Designing a minibinder against a DUF523 domain-containing protein

A phenylalanine on a strand of the target offers its aromatic ring to both helices of the starting binder. The target is a DUF523 domain-containing protein from bacteria of the candidate phyla, and the binder is a chain of 63 residues forming two helices joined by a loop. Every structure and every effect on binding described here is computed rather than measured.

Target sequence: MKILVSACLLGLNTRYDGKNLKNITVIEYLQKNNIVFYPLCAEQLGGLPTPREPSEIENGLSSKDILKGKGKVVSKSGKNVTNNFINGAYLVLDFCKRFGITHAILQDDSPSCGFRKISDGTFTHNKIKGVGILTQLLKDNGIVIIDNLL

Starting binder sequence: NEEIEKKKKKLEKEYKEIMKALIELVKDSKKEVLNDKKTKKRVIKRIEKNFKEIIKIMIEEME

Predicted structure:
Amino acid sequence: MKILVSACLLGLNTRYDGKNLKNITVIEYLQKNNIVFYPLCAEQLGGLPTPREPSEIENGLSSKDILKGKGKVVSKSGKNVTNNFINGAYLVLDFCKRFGITHAILQDDSPSCGFRKISDGTFTHNKIKGVGILTQLLKDNGIVIIDNLL
Amino acid sequence: NEEIEKKKKKLEKEYKEIMKALIELVKDSKKEVLNDKKTKKRVIKRIEKNFKEIIKIMIEEME
Repeated sequence: MKILVSACLLGLNTRYDGKNLKNITVIEYLQKNNIVFYPLCAEQLGGLPTPREPSEIENGLSSKDILKGKGKVVSKSGKNVTNNFINGAYLVLDFCKRFGITHAILQDDSPSCGFRKISDGTFTHNKIKGVGILTQLLKDNGIVIIDNLL
Repeated sequence: NEEIEKKKKKLEKEYKEIMKALIELVKDSKKEVLNDKKTKKRVIKRIEKNFKEIIKIMIEEME
């Protein structure tokens, strides 16, 4: 089993604030089972710097809406970063196809990687049910999201 | 100590190959967000930094 892993969960400083969310349970799972894992950050691969402003999907829209071209991903200062998120996600998907990656362990509460909740576009820390743009693209392409470790 | 060095070499070899494939993907990308040379260079440097660091992290977690 080949697993894509959100880089911040492995202790890499890839988050918008330049920090990580190292998760020992995830690391131990990967080591115990001798899993070949692939540490990626779609936002970095999409050309966004680290650190960078936080971004949210506008107006409570879904990642399906964004992938269809209906709405924007906007940074806190109002910059349109939609294409960075979309193109980064497609680059990750292309990589997954080339390496035969079938599963993903992703960081929740992220406009890219969220798998249960995302922010609502108001920059007020309010959360709604939904998935990030990468997560939606991976699901649409048959990649299984592992959600029982987080 | 000898066991740790063996695992480190294995990780370095494996993740060096993964890193090279990812860098090639970025270099070959025609996406507008990556089509300028400065942005590609920054993304590639970040990939190199991340892959160097992941080897370190995984070794530290092995004890």

That phenylalanine, Phe37, belongs to a nonpolar patch with target Leu10, Leu12 and Pro39. The site extends past target Leu45 to a helix bearing Asn87, Leu91, Asp94 and Phe95. Each variant is made from the best design so far and compared with it.

1. What does p.Tyr15Met, in the binder's first helix, do? Result: it is predicted to boost binding and becomes the best design so far. Tyrosine lies against target Phe37 and hydrogen-bonds to its backbone. Methionine gives up that bond but touches both Phe37 and Pro39, while binder Leu11 and Ile18 gain contact with target Phe37 and Phe95, respectively. A flexible nonpolar chain may fit this patch better than a rigid ring.

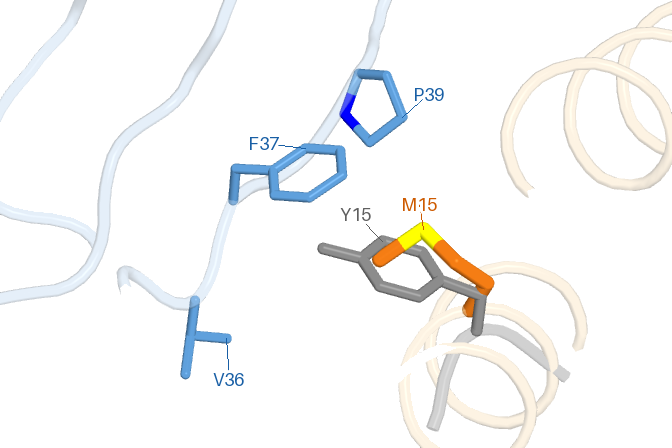
The p.Tyr15Met replacement, with the old side chain in gray, the new one in orange, and target Val36, Phe37 and Pro39 in blue. Here and below, any dashes link polar atoms that lie close in one sampled model; some don't hold up in repeat predictions, and the text doesn't count them.

2. How does p.Asp28Gly + p.Lys31Tyr + p.Leu34Gln, in and near the binder's loop, fare? Result: predicted binding holds about level, and the variant is set aside. Tyr31 trades lysine's salt bridge with target Asp94 for a hydrogen bond and loses target Leu91. Gln34 bonds to the backbone of target Leu45 and Asn87, whereas leucine only grazes the surface. Binder position 28 has no lasting contact either way. Gains and losses may cancel.

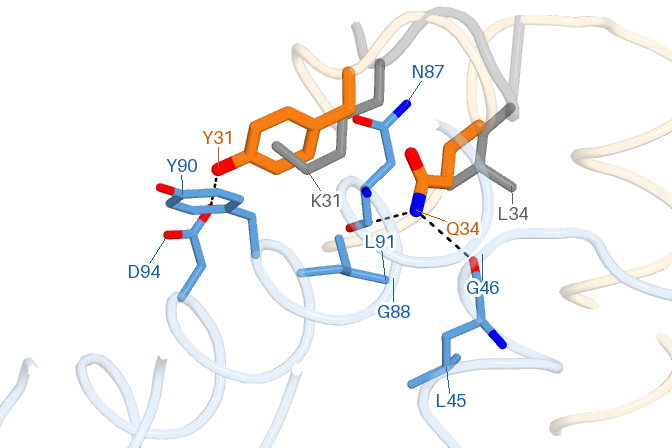
The p.Lys31Tyr + p.Leu34Gln replacements near target Leu45, Asn87, Tyr90 and Asp94.

3. What follows from p.Glu14Tyr + p.Lys31Thr + p.Val33Asn? Result: little change in binding is predicted, so none is kept. Tyr14 rests on target Val36 and Phe37, improving on glutamate's faint touch, and Asn33 adds hydrogen bonds to target Asn87 and the Gly46 backbone. The short Thr31, however, retains only Asn87 among lysine's partners, which may offset those gains.

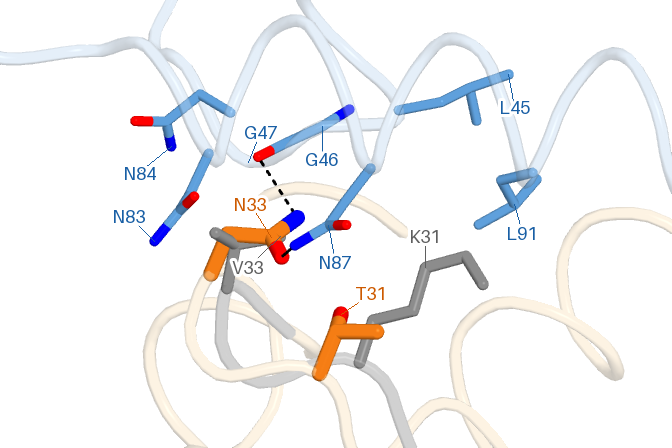
The p.Lys31Thr + p.Val33Asn replacements beside target Gly46, Asn84 and Asn87.

4. Does removing a first-helix side chain with p.Ile18Gly matter? Result: modelled binding stays much the same, and Ile18 remains. Isoleucine leans on target Tyr38 and Phe95, which glycine hardly reaches. Binder Met15 picks up Tyr38 and binder Glu14 meets target Val36, so neighbours may compensate.

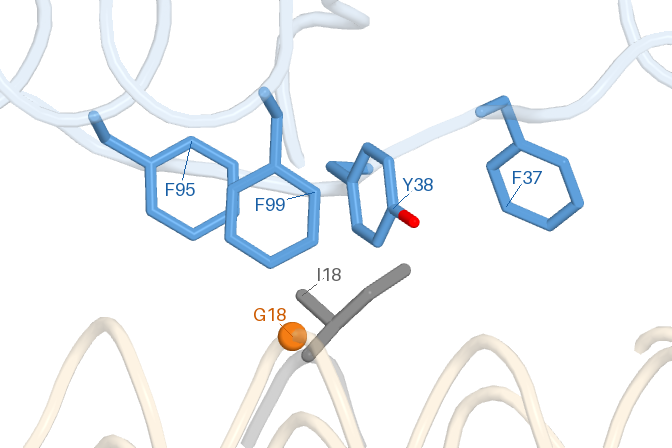
The p.Ile18Gly replacement facing target Tyr38, Phe95 and Phe99.

5. What happens with p.Ile54His, in the second helix? Result: this replacement is predicted to diminish binding sharply and is dropped. Histidine meets the same target residues as isoleucine: Leu10, Leu12, Phe37 and Pro39. Its polar ring probably suits this oily patch poorly. It may also disturb the first helix, since binder Leu11 and Met15 both lose Phe37, and Met15 loses Pro39.

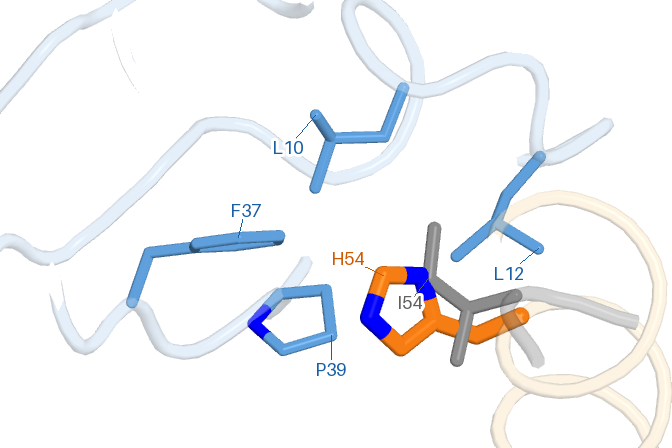
The p.Ile54His replacement among target Leu10, Leu12, Phe37 and Pro39.

6. How does the design respond to p.Lys7Glu + p.Leu11Phe + p.Ile47Met? Result: binding is predicted to be essentially unchanged, and the variant is not adopted. Binder position 7 forms no stable contact, Phe11 touches target Phe37 as leucine does, and Met47 adds target Gln44 to Leu45. Other contacts lapse, including binder Met15 with target Pro39, so the extra reach seems to bring no net gain.

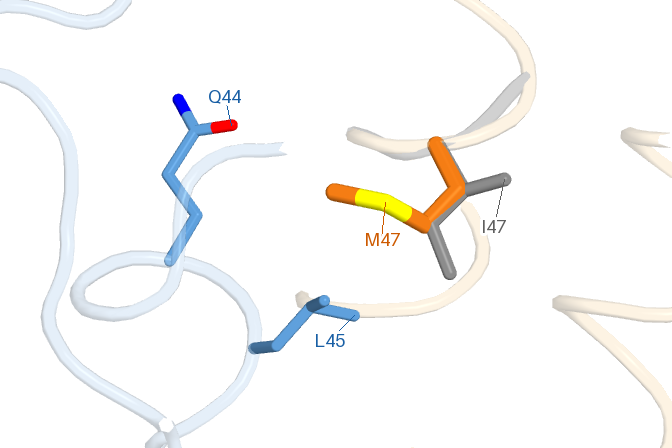
The p.Ile47Met replacement next to target Gln44 and Leu45.

7. What about p.Ala21Lys + p.Lys31Leu + p.Met58Ile? Result: the prediction barely moves, and the best design so far stands. Lys21 keeps alanine's contact with target Phe99. Leu31 holds target Asn87 and Leu91 but loses Tyr90 and the Asp94 salt bridge. Ile58 still covers target Ile27 and Phe37, and its backbone bond to target Gln31 survives, suggesting that another nonpolar chain can serve here.

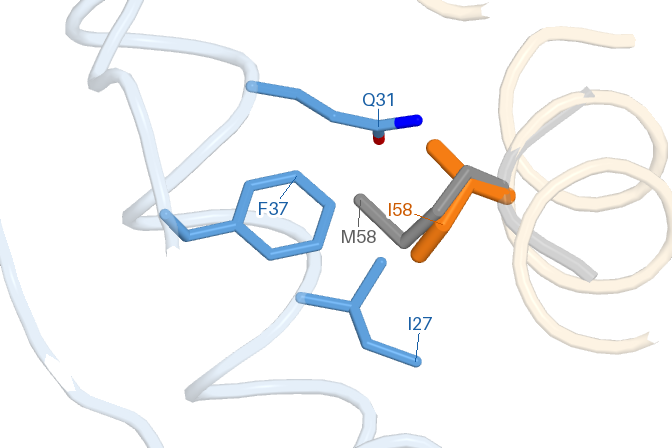
The p.Met58Ile replacement with target Ile27, Gln31 and Phe37.

8. What is the effect of p.Ile54Val? Result: expected binding is about equal, and isoleucine stays. Valine, a carbon smaller, loses target Phe37 but keeps Leu10, Leu12 and Pro39. Set beside histidine, this suggests that a branched, nonpolar side chain matters more here than touching every neighbour.

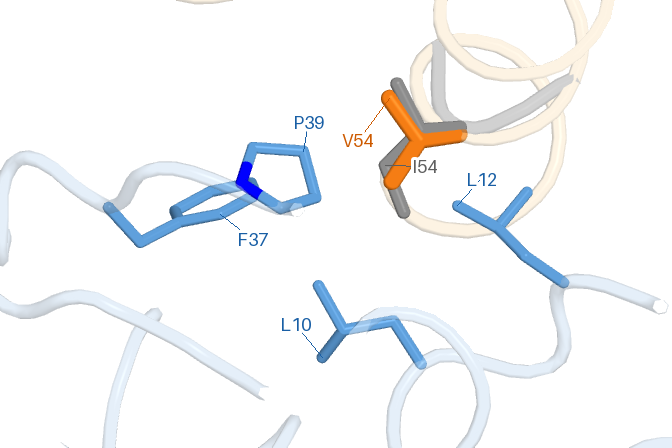
The p.Ile54Val replacement among target Leu10, Leu12, Phe37 and Pro39.

9. What do the aromatic rings of p.Ala21Tyr + p.Arg46Tyr + p.Glu53Phe bring? Result: together they are predicted to diminish binding greatly, and they are discarded. Each keeps its old partner and reaches further: Tyr21 to target Phe95 and Arg98, Tyr46 to target Gln44 and Pro49, and Phe53 to target Gly11. Meanwhile binder Leu11, Val33 and Ile57 lose contacts. The bulk may shift how the binder sits, but no single replacement can be blamed.

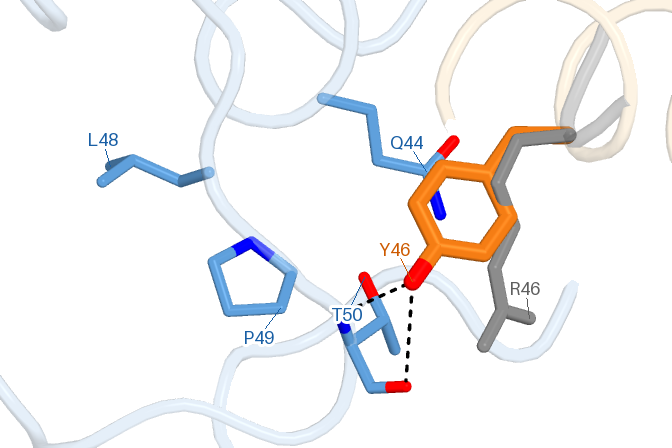
The p.Arg46Tyr replacement near target Gln44, Pro49 and Thr50.

10. Does moving a side-chain branch with p.Leu22Ile make a difference? Result: hardly any is predicted, so leucine is retained. From the first helix, both isomers nestle against target Leu40, Leu45 and Phe95, a nonpolar surface that appears to accept either shape.

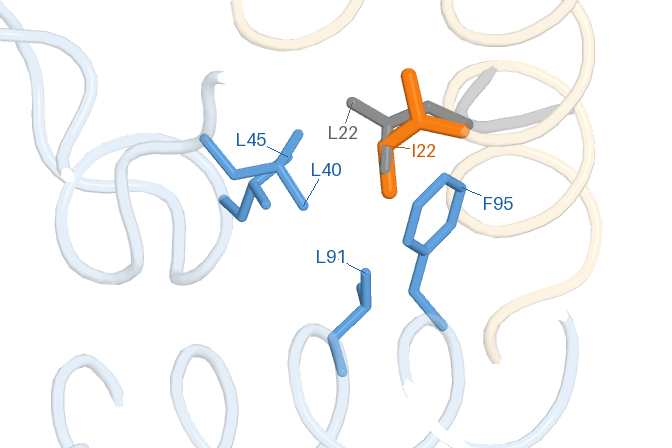
The p.Leu22Ile replacement beside target Leu40, Leu45 and Phe95.

11. How does p.Glu53Arg + p.Ile54Ser + p.Met58Ile turn out? Result: predicted binding is steeply diminished, and the variant is rejected. Arg53 still touches target Leu12, and Ile58 behaves as in variant 7. Small, polar Ser54 only skims the patch that isoleucine fills, and binder Leu11 and Ile57 lose target Phe37 and Leu10, respectively. Serine is a plausible cause, although it is not tested alone.

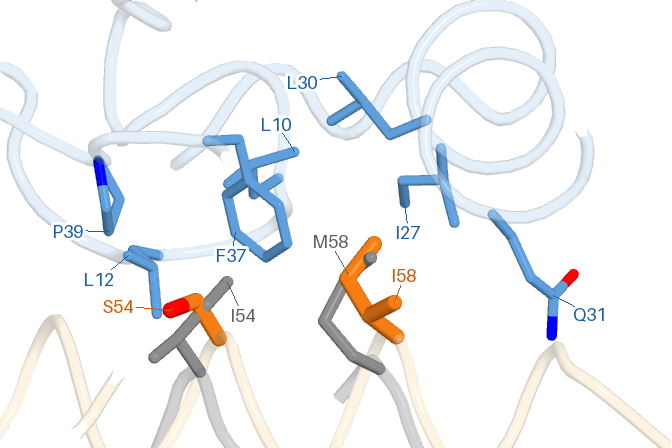
The p.Ile54Ser + p.Met58Ile replacements with target Leu10, Leu12, Ile27, Phe37 and Pro39.

12. What comes of p.Val43Trp + p.Asn50Gln + p.Glu53Phe, all in the second helix? Result: the combination is predicted to diminish binding severely and is left behind. Gln50 preserves the hydrogen bond to target Gln44, and Phe53 stays on target Leu12. Trp43 spreads from target Leu45 onto Gln44 and Gly47, while binder Thr39 and Arg42 lose their hold on Gly47. Crowding by tryptophan is possible, but Phe53 also appears in variant 9, leaving the cause open.

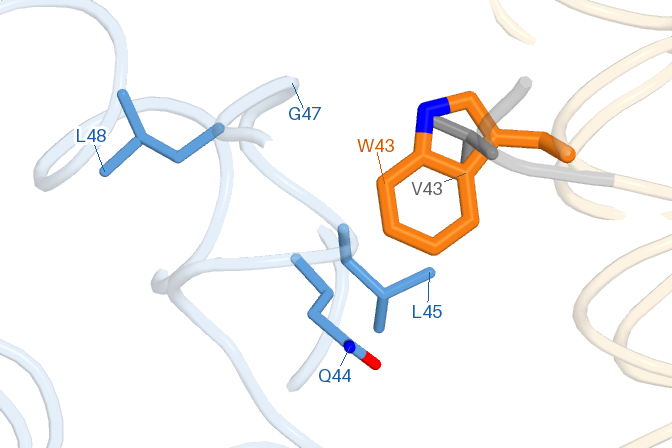
The p.Val43Trp replacement against target Gln44, Leu45 and Gly47.

13. What does p.Val43Leu do on its own? Result: it leaves computed binding roughly where it is, and valine stays. Leucine keeps target Leu45 and adds Gln44, while binder Ile47 loses Leu45. A modest increase in size appears simply to redistribute the packing.

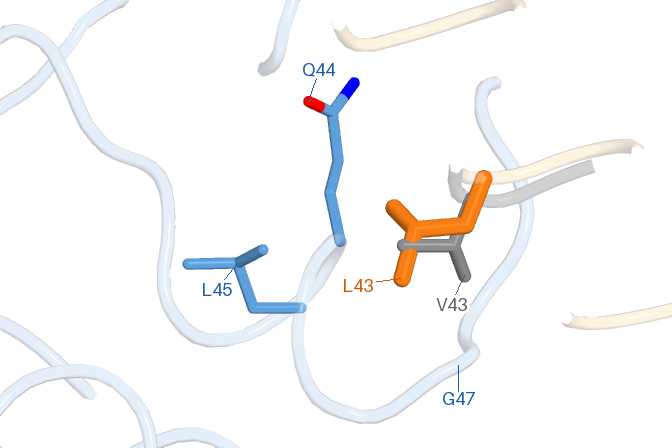
The p.Val43Leu replacement against target Gln44, Leu45 and Gly47.

14. How does p.Arg46His compare? Result: the change is predicted to be about neutral and is not carried forward. Arginine's hydrogen bond to the backbone of target Thr50 gives way to histidine's contacts with target Gln44 and Pro49. The binder's loop gains backbone bonds to target Asn87, while binder Ile54 loses target Pro39. The Thr50 bond thus seems replaceable.

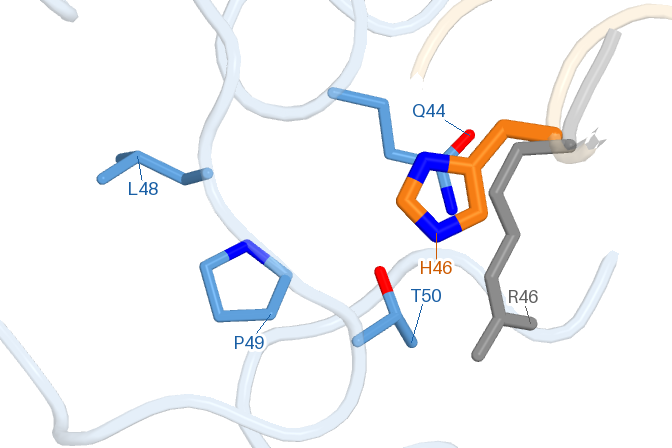
The p.Arg46His replacement near target Gln44, Pro49 and Thr50.

15. Where does p.Val43Pro + p.Arg46Lys + p.Glu61Asp lead? Result: it is predicted to diminish binding by a wide margin and is dropped. Lys46 exchanges the bond to target Thr50 for contact with Gln44, Asp61 keeps the salt bridge to target Lys22, and Pro43 still meets target Leu45. These contacts explain little. Proline lacks the backbone hydrogen that a helix uses for bonding, so it may distort this stretch, where binder Thr39 loses target Gly47.

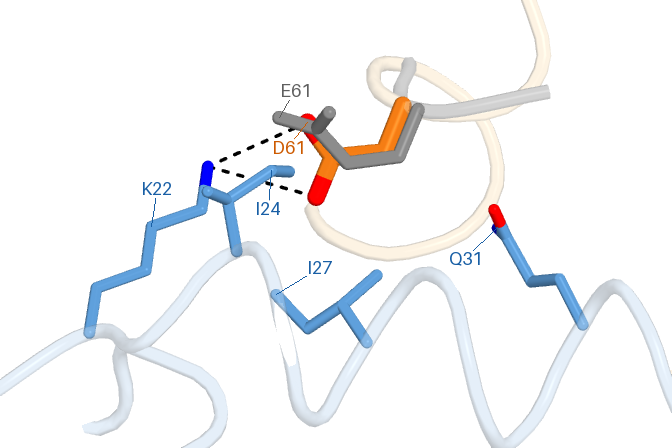
The p.Glu61Asp replacement beside target Lys22 and Ile27.

16. What does p.Ile18Gly + p.Lys31Tyr + p.Leu34Tyr do? Result: this variant is predicted to boost binding and is kept. Where leucine only brushes the target, Tyr34 rests on Leu91 and hydrogen-bonds to the Leu45 backbone. Tyr31 keeps target Asn87, Tyr90 and Leu91, with a hydrogen bond replacing the salt bridge to Asp94. Gly18 again cedes target Tyr38 to binder Met15. Because Gly18 and Tyr31 each occur in neutral variants, Tyr34 is a tempting explanation, but the gain belongs to the combination.

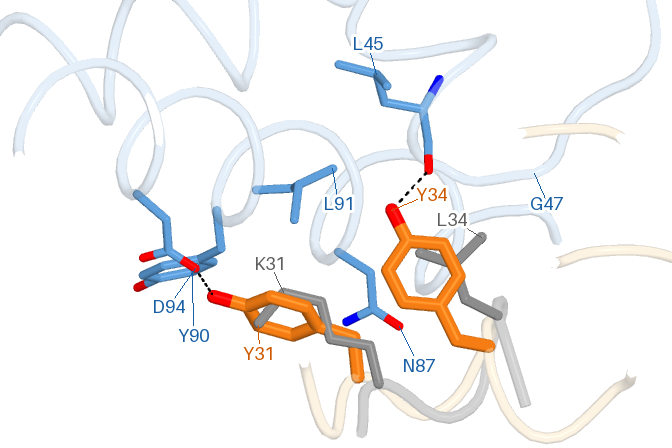
The p.Lys31Tyr + p.Leu34Tyr replacements with target Leu45, Asn87, Tyr90, Leu91 and Asp94.

The best design overall is variant 16, which carries p.Tyr15Met + p.Ile18Gly + p.Lys31Tyr + p.Leu34Tyr and is predicted to bind far better than the starting design.

Final binder sequence: NEEIEKKKKKLEKEMKEGMKALIELVKDSKYEVYNDKKTKKRVIKRIEKNFKEIIKIMIEEME

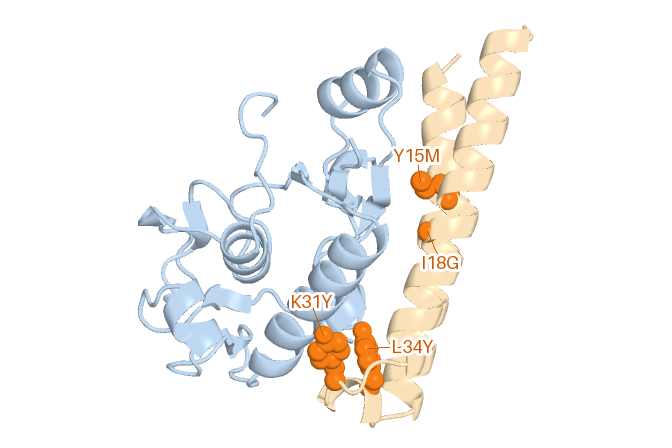
The whole final complex, with the target in pale blue, the binder in pale orange and the side chains that differ from the start as orange spheres.

Against this target, the predictions favor nonpolar side chains of moderate size around Phe37: methionine at binder position 15, isoleucine or valine at 54, and methionine or probably isoleucine at 58. Over target Leu45, they accept leucine or isoleucine at binder position 22 and valine or leucine at 43. In the binder's loop they favor tyrosines at 31 and 34, introduced together with Gly18, whose rings can cover target Leu91 while their hydroxyls find polar partners. Binder Arg42, Asn50 and Glu61 supply polar links to target Gly47, Gln44 and Lys22, respectively, though their individual worth is untested.

The clearest thing to avoid is histidine at binder position 54, and probably other polar residues there. Tryptophan or proline at 43 and replacements of Glu53 are also suspect, although they appear only in combinations. Extra contacts alone do not reliably boost predicted binding, so the predictions favor side chains that match the local chemistry and leave their neighbours room to pack.